# An antibody Fv against a RelE/ParE family toxin

The target was a type II toxin-antitoxin system RelE/ParE family toxin from Bacteria candidate phyla, possibly a single domain of the protein. The site covered an N-terminal strand, the two helices after it and part of the adjoining sheet. All structures and binding effects described here were computed, and none was measured.

Target sequence: MHFTFSESASRDVKKLPKNIQKRLRTKLRHCQSAAEPLSFGKRLSKHQVATHRFRVGAYRLLVKQTGQELRILRVRHRKDVYKT

Starting Fv: VH: QVQLVQSGAEVKKPGSSVKVSCKASGGKLSNSVVSWVRQAPGQGLEWMGWILTFFQLANYAQKFQGRVIITADESSNTAYMELNSLKSEDTAVYYCAKAYNKNLGGIPVYDNQALEIWGQGTMVTVSS VL: DIVLTQTPLSLPVSLGDQASISCRSSQSLLDDNGNTNLHWYLQKPGQSPKLLIYKLSNRASGVPDRFSGSGSGTDFTLKISRVEAEDLGVYFCSQNKQSFPLTFGAGTKLELK

A model of the two together, with the target as the first chain:
Amino acid sequence: MHFTFSESASRDVKKLPKNIQKRLRTKLRHCQSAAEPLSFGKRLSKHQVATHRFRVGAYRLLVKQTGQELRILRVRHRKDVYKT
Amino acid sequence: QVQLVQSGAEVKKPGSSVKVSCKASGGKLSNSVVSWVRQAPGQGLEWMGWILTFFQLANYAQKFQGRVIITADESSNTAYMELNSLKSEDTAVYYCAKAYNKNLGGIPVYDNQALEIWGQGTMVTVSS
Amino acid sequence: DIVLTQTPLSLPVSLGDQASISCRSSQSLLDDNGNTNLHWYLQKPGQSPKLLIYKLSNRASGVPDRFSGSGSGTDFTLKISRVEAEDLGVYFCSQNKQSFPLTFGAGTKLELK
């Protein structure tokens, strides 16, 4: 499985503090190299578009799985994830 | 104007490895998508994989999974492709190419993978 | 993987002719954002490929307006309104639909009669 980024997610990451960007890099490399990358995330059954949510500190990654692709749709602070 | 300059031609024996370099000038490879594409003599183009340089995340075509390693070094402004366990079928010209990357704060978006800037190519010959 | 089928494989022309090159995909190249992720490259003899058209119909920087891309669904066309000597070489279509793998057509050689 492999991570990709939407246009919106790319802009979200740019706005993050540099230390959070570094943690995101480390987390994604670790998840992508693992035998079960989805085990690092939470399945979402009620989201309109996203299938999974991953966590990096106080931030959440909204992810859509399509086959072997894990497309990161948004990167949002946990207090903002409730809003769709 | 970004230019990509690749390392020189190589002759290799079957079972060995090759590491091709791709150095950018006139711009940075940080925050880029760099693809590697090969072309066997008289054949078409074959995509091998890419790297999202901002994240140091590489993804590979299934055919090359387990044999190819794509990396980037920000300090030298250079991307690399290493192909292991070489076979005669790996004889090709190997290109690096930078994806078209429009104004997203330098963070690449996968859905625009038109390969705008190409290196000059590196001939790799695998002969017994 | 998405297969791209180019026709013809060889296209003999005279200078000044209009040329049309077809590319057909095994599935729709329309992505979730409404973009059609089909691209065209020209490879001249002894050179690297060069981007001509991206996302169906957008000309890359420095590409003359005699080149145009069109199509819908699974059928795509590159047109050259008046072929010049510098246009000779092999044309490839390419796709990345939503993500990877990137795939290429087999190429169409534009050559003099």
């Amino acid at each position: 499985m492999h991570f990709t980024f939407s246009e919106s997610a790319s802009r979200d990451v740019k706005k993050l503090p540099k230390n959070i960007q570094k943690r995101l890099r480390t987390k994604l490399r670790h998840c992508q190299s693992a035998a079960e990358p989805l085990s690092f995330g939470k399945r979402l059954s009620k989201h309109q578009v996203a299938t999974h949510r991953f966590r990096v500190g106080a931030y959440r990654l909204l992810v859509k799985q399509t086959g072997q692709e894990l497309r990161i749709l948004r990167v949002r602070h946990r207090k903002d994830v409730y809003k769709t | 104007q970004v230019q990509l300059v690749q390392s020189g031609a190589e002759v290799k024996k079957p079972g060995s490895s090759v590491k091709v370099s791709c150095k950018a000038s006139g711009g940075k490879l940080s925050n880029s998508v760099v693809s590697w594409v090969r072309q066997a003599p008289g054949q078409g183009l074959e995509w091998m994989g890419w790297i999202l340089t901002f994240f140091q995340l590489a993804n590979y075509a299934q055919k090359f999974q387990g044999r190819v390693i794509i990396t980037a070094d920000e300090s030298s402004n250079t991307a690399y492709m290493e192909l292991n366990s070489l076979k005669s079928e790996d004889t090709a010209v190997y290109y690096c190419a930078k994806a078209y990357n429009k104004n997203l704060g330098g963070i690449p978006v996968y859905d625009n993978q038109a390969l705008e800037i190409w290196g000059q190519g590196t001939m790799v010959t695998v002969s017994s | 993987d998405i297969v791209l089928t180019q026709t013809p494989l060889s296209l003999p022309v005279s200078l000044g002719d209009q040329a049309s090159i077809s590319c057909r995909s095994s599935q729709s190249l329309l992505d979730d954002n409404g973009n059609t992720n089909l691209h065209w490259y020209l490879q001249k003899p002894g050179q690297s490929p060069k981007l001509l058209i991206y996302k169906l119909s957008n000309r890359a920087s420095g590409v003359p307006d005699r080149f145009s891309g069109s199509g819908s669904g699974t059928d795509f066309t590159l047109k050259i309104s008046r072929v010049e000597a510098e246009d000779l070489g092999v044309y490839f279509c390419s796709q990345n639909k939503q993500s990877f793998p990137l795939t290429f057509g087999a190429g169409t050689k534009l050559e003099l009669k």

Antibody residues are marked HC (heavy chain) or LC (light chain) and numbered sequentially along each chain; unmarked residues belong to the target. Each candidate was made from the reference, the best design so far, and compared with it.

## CDR-H2 and CDR-H3 along the helices

The first candidate was HC L52R + HC Q56F + HC I107V. The original side chains packed against F5, against R29, and against S10, V13 and K14, respectively. Predicted affinity fell, and the candidate could not be placed reliably on the target. A charge beside the F5 ring was a plausible cause, though the three effects could not be separated.

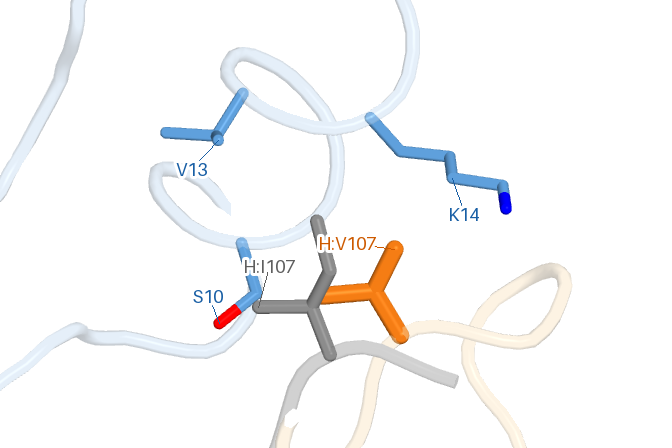
HC I107V near S10, V13 and K14, with the old side chain gray, the new one orange and target residues blue. Each close-up shows one of several predicted models, with close polar atoms joined by dashes; the text follows the consensus of the predictions, so the two can differ.

In HC F54L + HC L104D + HC Y110F, the old HC F54 lay on V13 and Q21 with a backbone hydrogen bond to R25, HC L104 grazed E7 and R11, and HC Y110 rested on F5. Predicted affinity stayed about level, so the reference stood. HC L54 only brushed R25, HC D104 had no steady partner, and HC F110 grazed T4 and F5. The thinner contacts did not explain the unchanged result.

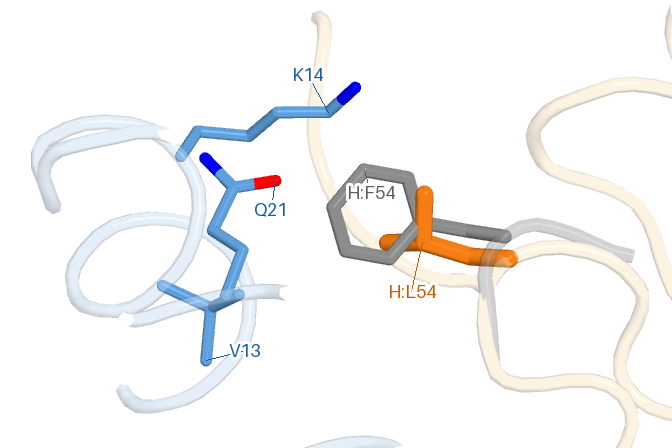
HC F54L with V13, K14 and Q21.

HC F55Y added a hydroxyl to a ring nestled among F5, V13, L24, R25 and L28. Predicted affinity hardly moved, and the mutation was not kept. The tyrosine retained F5, lost the other packing and made a backbone hydrogen bond to R29. Keeping an aromatic ring here may have been enough.

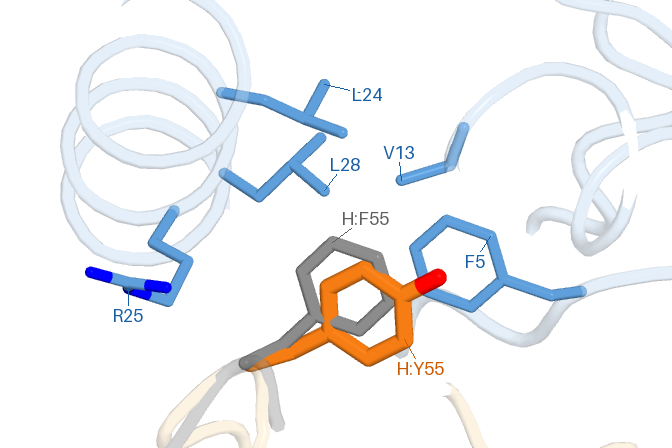
HC F55Y among F5, V13, L24, R25 and L28.

HC L57F enlarged a leucine that lay against L28, R29 and Q32. Predicted affinity fell sharply, and no trustworthy pose emerged. The rigid ring was probably too bulky for the space available in this background.

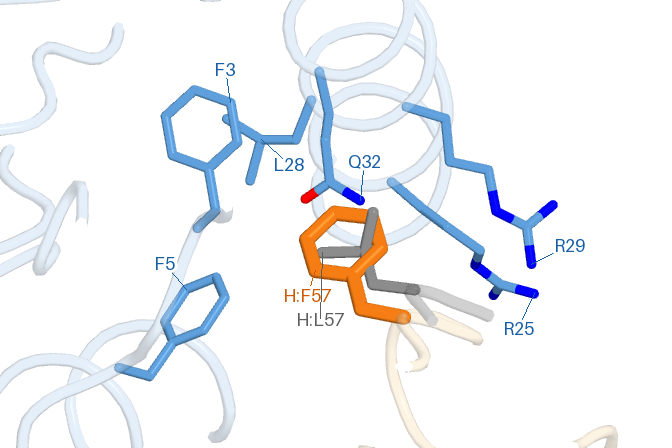
HC L57F with F3, F5, R25, L28, R29 and Q32.

HC I107S put a small polar residue in place of the isoleucine on S10, V13 and K14. Predicted affinity rose, and this became the reference. The serine still touched K14 and formed a hydrogen bond to the S10 backbone, while HC V109 came away from E7. This fairly polar helix face seemed to suit a small hydroxyl better than a branched hydrocarbon.

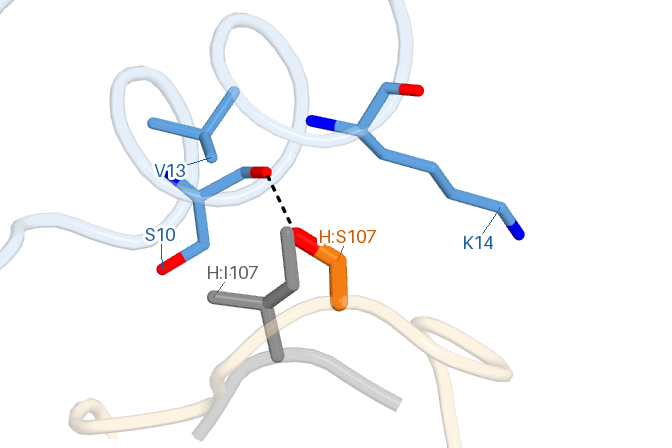
HC I107S beside S10, V13 and K14.

## CDR-L1 and the heavy-chain loops around F5 and R71

Next came HC N31D + HC Q56G + LC N33E. HC N31 had no steady contact, HC Q56 packed on R29 and bonded to it through the backbone, and LC N33 skimmed R71. Predicted affinity rose, and all three mutations were carried forward.

The new residues touched little: HC D31 stayed free, HC G56 grazed R29, and LC E33 grazed S6, E7 and S8. Elsewhere, HC L57 reached F3, HC Y110 gained a backbone hydrogen bond to S10, and LC Q98 met R71. The loops may have settled better, or added negative charge may have suited the basic target, but no single mutation could be credited.

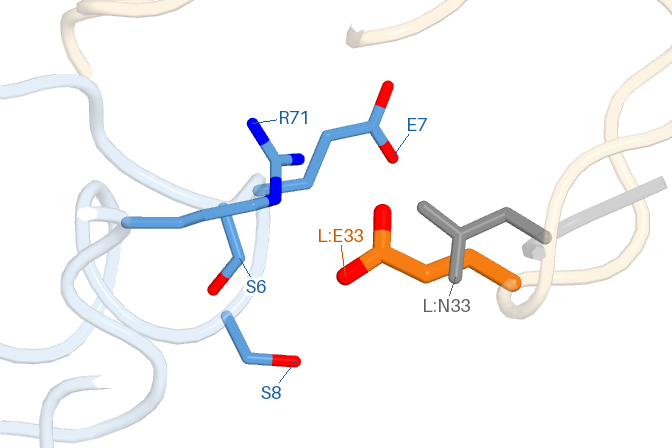
LC N33E near S6, E7, S8 and R71.

HC L52A + HC L57F + LC E33Y altered the leucine on F5, the leucine on F3, L28, R29 and Q32, and the glutamate skimming S6 to S8. Predicted affinity fell. HC A52 lost hold of F5, while HC F57 kept the leucine's partners and reached F5 as well. LC Y33 merely brushed S6 and L73. The ring found room this time, perhaps because its neighbours were smaller, but the combination still did not match the two leucines and glutamate.

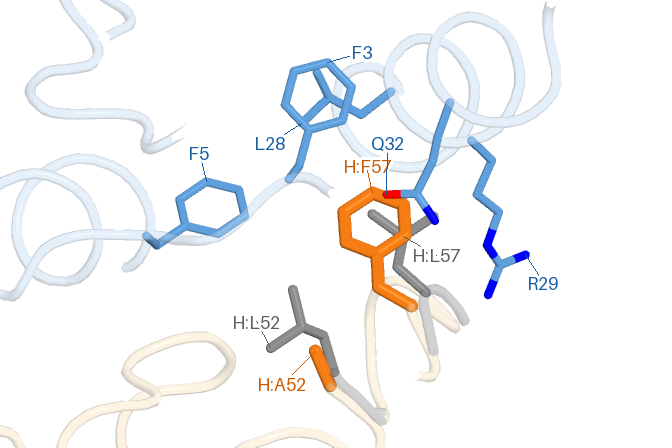
HC L57F and HC L52A with F3, F5, L28, R29 and Q32.

HC S107F + HC D111I + LC E33D changed the same glutamate, the serine on K14, and an aspartate that packed on F5 and formed a salt bridge with R71. Predicted affinity dropped steeply. HC F107 lay on V13 and K14, and HC I111 touched T4. LC D33 took over the bridge to R71 and bonded to the E7 backbone. That substitute bridge apparently could not offset the loss of HC D111, the bulk at HC 107, or both.

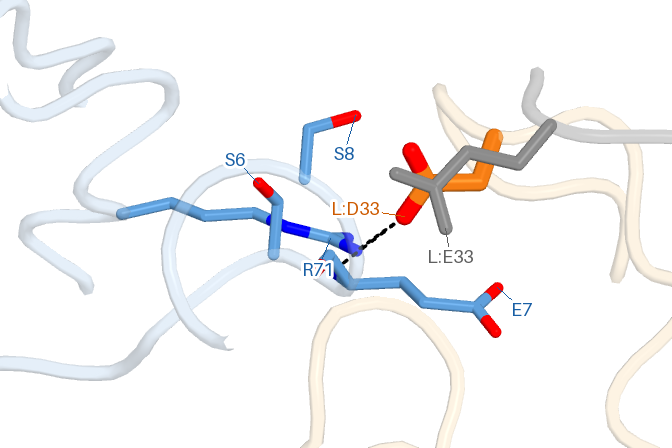
LC E33D near S6, E7, S8 and R71.

Another candidate combined HC F55Y + HC S107D + HC Q113R. HC F55 packed on F5, L24, R25 and L28 with a backbone hydrogen bond to R29, HC S107 touched K14, and HC Q113 grazed E7. The fall in predicted affinity was large. The tyrosine kept every contact, HC D107 only brushed R11 and K14, and HC R113 paired with E7 but came close to the like charge of R71. Since HC F55Y alone had been neutral earlier, the new charges were the likelier causes.

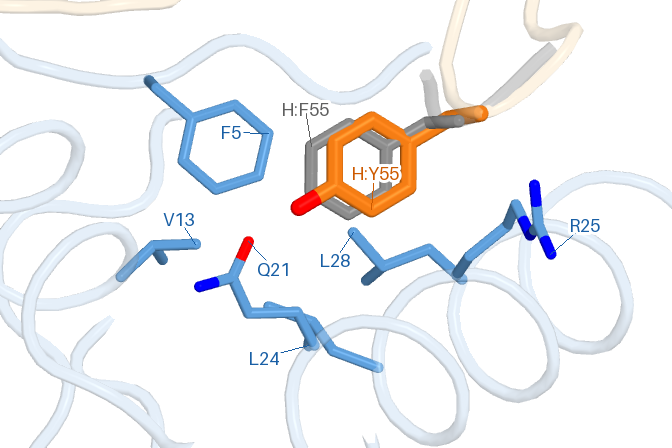
HC F55Y with F5, V13, Q21, L24, R25 and L28.

## CDR-H2 against the N-terminal strand

HC L57R introduced a charge where leucine packed on F3, L28, R29 and Q32. Predicted affinity fell. The arginine bonded to the M1 backbone and lay on H2 and Q32, while neighbouring contacts rearranged and HC W50 lost T4. It seemed to have turned away from hydrophobic L28 and positive R29, giving up the leucine's packing.

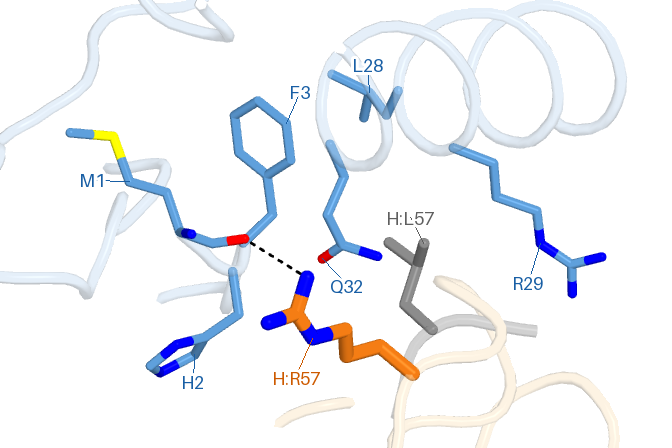
HC L57R with M1, H2, F3, L28, R29 and Q32.

HC L52I moved the branch point of a side chain resting on F5. Predicted affinity rose, making this the new reference. The isoleucine also packed on F5, and HC L57 lost its touch on F3, so the contacts offered no clear explanation. A beta-branched residue may have fitted the ring more snugly or steadied the loop.

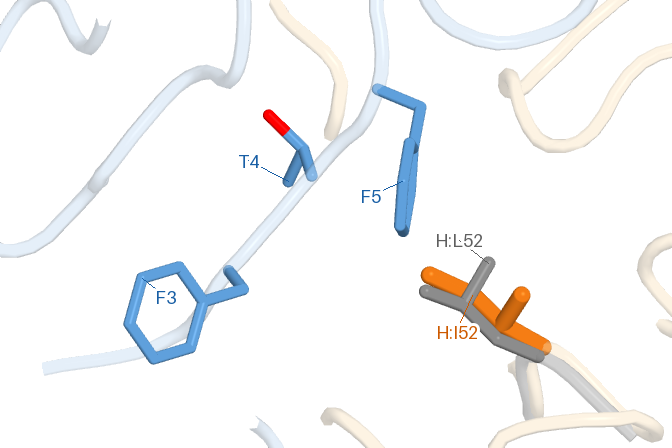
HC L52I beside F3, T4 and F5.

HC I52Q + HC N59R + LC E33I replaced that isoleucine on F5, an asparagine that packed on and hydrogen-bonded to H2, and the glutamate, now near the like charge of E7. Predicted affinity fell heavily, and the complex had no dependable pose. A polar group against F5 or a long cation beside H2 could each have disrupted the fit.

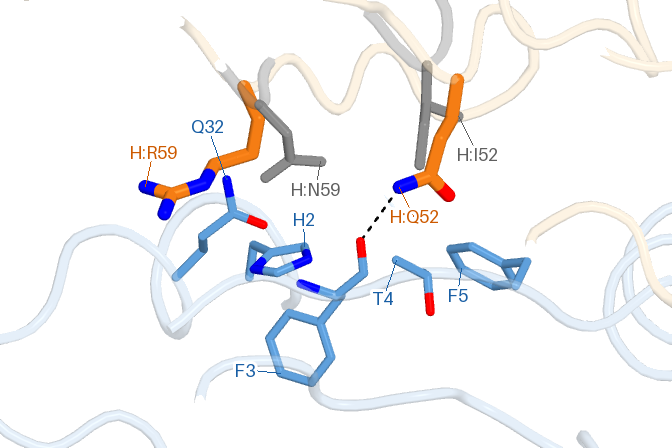
HC N59R and HC I52Q with H2, F3, T4, F5 and Q32.

## The helix faces and the CDR-H3 loop

HC V109Y enlarged a valine that only skimmed S10. Predicted affinity was essentially unchanged, and the valine stayed. The tyrosine reached K14, but HC Q113 lost a hydrogen bond to E7, so the gain and loss may have cancelled.

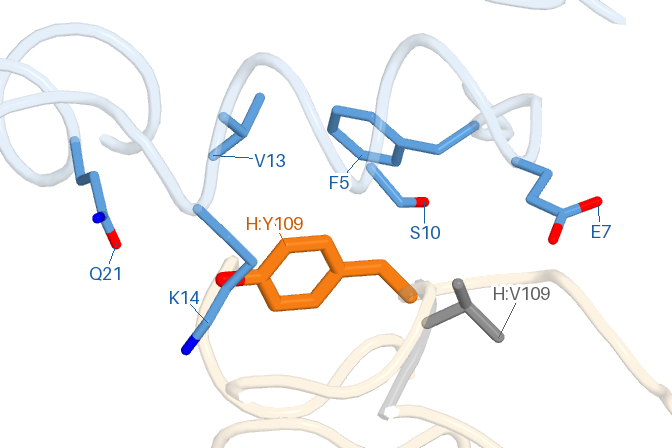
HC V109Y with F5, E7, S10, V13, K14 and Q21.

HC L57G removed the side chain lying on L28, R29 and Q32. A large fall in predicted affinity followed. The glycine barely reached Q32 and the pose shifted: HC F55 left L24 and R25 and met F3, and HC Y110 left F5. With phenylalanine and arginine also faring worse, the position appeared to need a medium-sized aliphatic residue.

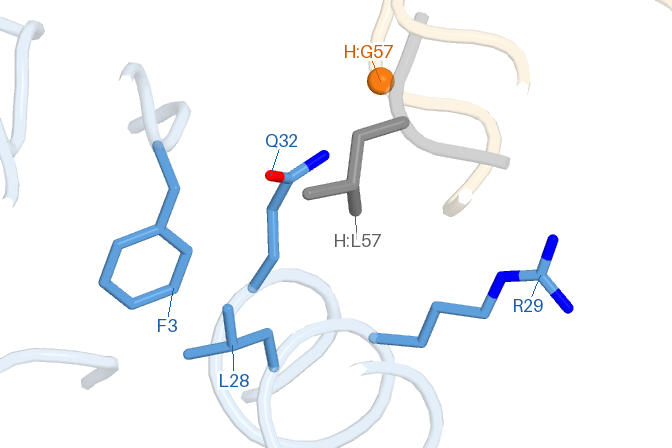
HC L57G with F3, L28, R29 and Q32.

HC A114G trimmed an alanine that had no steady contact with the target. Predicted affinity fell. The glycine made no contact either, but HC D111 stopped packing on F5, suggesting that the alanine had helped hold CDR-H3 in shape.

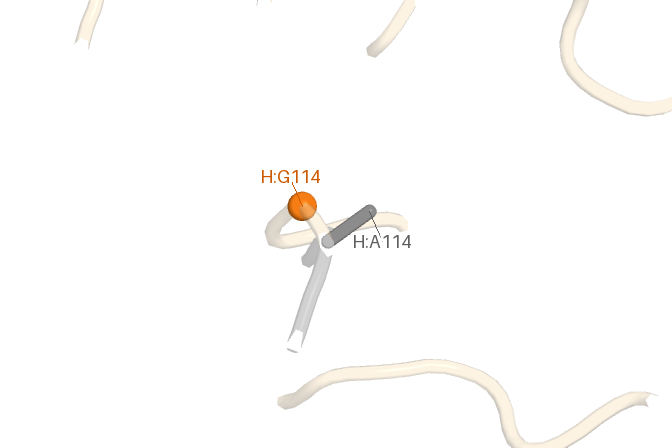
HC A114G, with no target residue close enough to be drawn.

HC F55R exchanged the ring packed on F5, L24, R25 and L28, whose backbone bonded to R29, for a cation. Predicted affinity plunged, and no convincing pose was found. Unlike tyrosine, arginine would have brought a charge into a largely hydrophobic pocket flanked by R25 and R29, a likely reason for the loss.

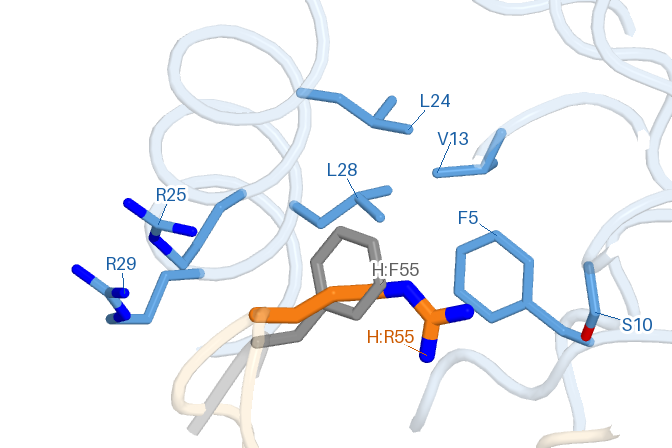
HC F55R with F5, S10, V13, L24, R25, L28 and R29.

In HC D111V + LC N37L + LC S99A, the aspartate had packed on F5 and bridged to R71, LC N37 had no steady partner, and LC S99 had hydrogen-bonded to E69. Predicted affinity fell. HC V111 touched T4, neither new LC residue held a contact, and HC Y110 moved from F5 and V13 to S6 and E7. Losing the polar links to the sheet probably contributed, though neither was tested alone.

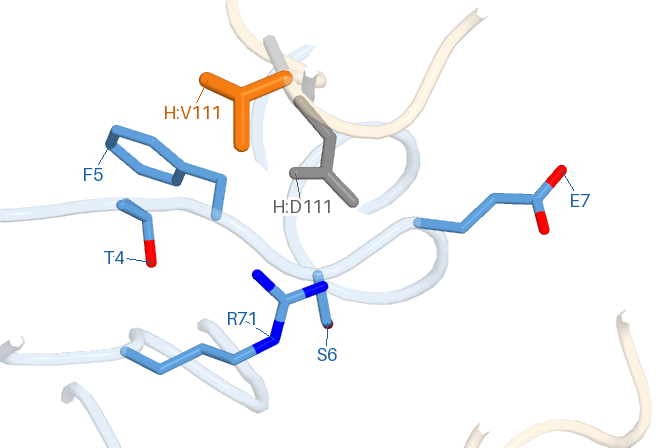
HC D111V with T4, F5, S6, E7 and R71.

## What the target wanted from a binder

The best design was the reference established by HC L52I, carrying HC N31D + HC L52I + HC Q56G + HC I107S + LC N33E. Its predicted affinity was far above that of the start, and its interface was modelled with moderate confidence.

Final Fv: VH: QVQLVQSGAEVKKPGSSVKVSCKASGGKLSDSVVSWVRQAPGQGLEWMGWIITFFGLANYAQKFQGRVIITADESSNTAYMELNSLKSEDTAVYYCAKAYNKNLGGSPVYDNQALEIWGQGTMVTVSS VL: DIVLTQTPLSLPVSLGDQASISCRSSQSLLDDEGNTNLHWYLQKPGQSPKLLIYKLSNRASGVPDRFSGSGSGTDFTLKISRVEAEDLGVYFCSQNKQSFPLTFGAGTKLELK

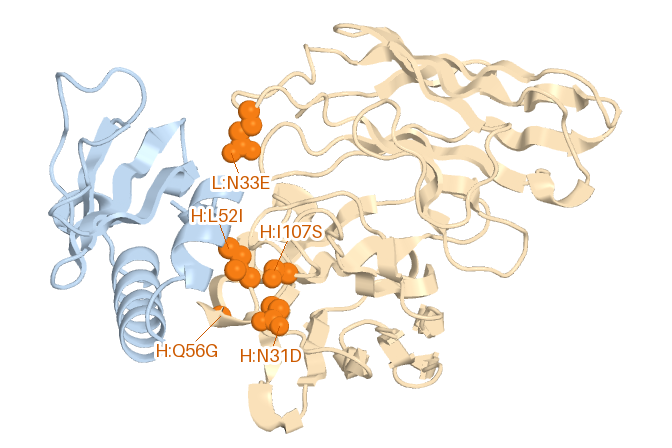
The whole final complex, with the target pale blue, the binder pale orange and side chains that differ from the start as orange spheres.

The predictions favored a hydrophobic centre on F5, L24 and L28: isoleucine at HC 52, an aromatic ring at HC 55 and leucine at HC 57. HC W50 on T4, HC F54 on Q21 and R25, HC Y110 on F5, S10 and V13, and LC F100 on H2 and T4 extended that packing. Small, polar serine was preferred at HC 107, although it held no steady contact in the final model, and alanine was preferred to glycine at HC 114.

Around the centre, the favored design paired HC D111 with R71, HC E74 with R25, LC D32 with K64 and LC K55 with E7, and hydrogen-bonded HC N59 to H2 and LC S99 to E69. None of these links was tested alone.

The predictions argued most clearly against arginine at HC 55 or HC 57, and against enlarging or removing the HC 57 side chain. On the weaker evidence of combined mutations, they also disfavored polar or very small residues at HC 52, bulk or charge at HC 107, hydrophobic replacements for HC D111, and a positive charge near R71.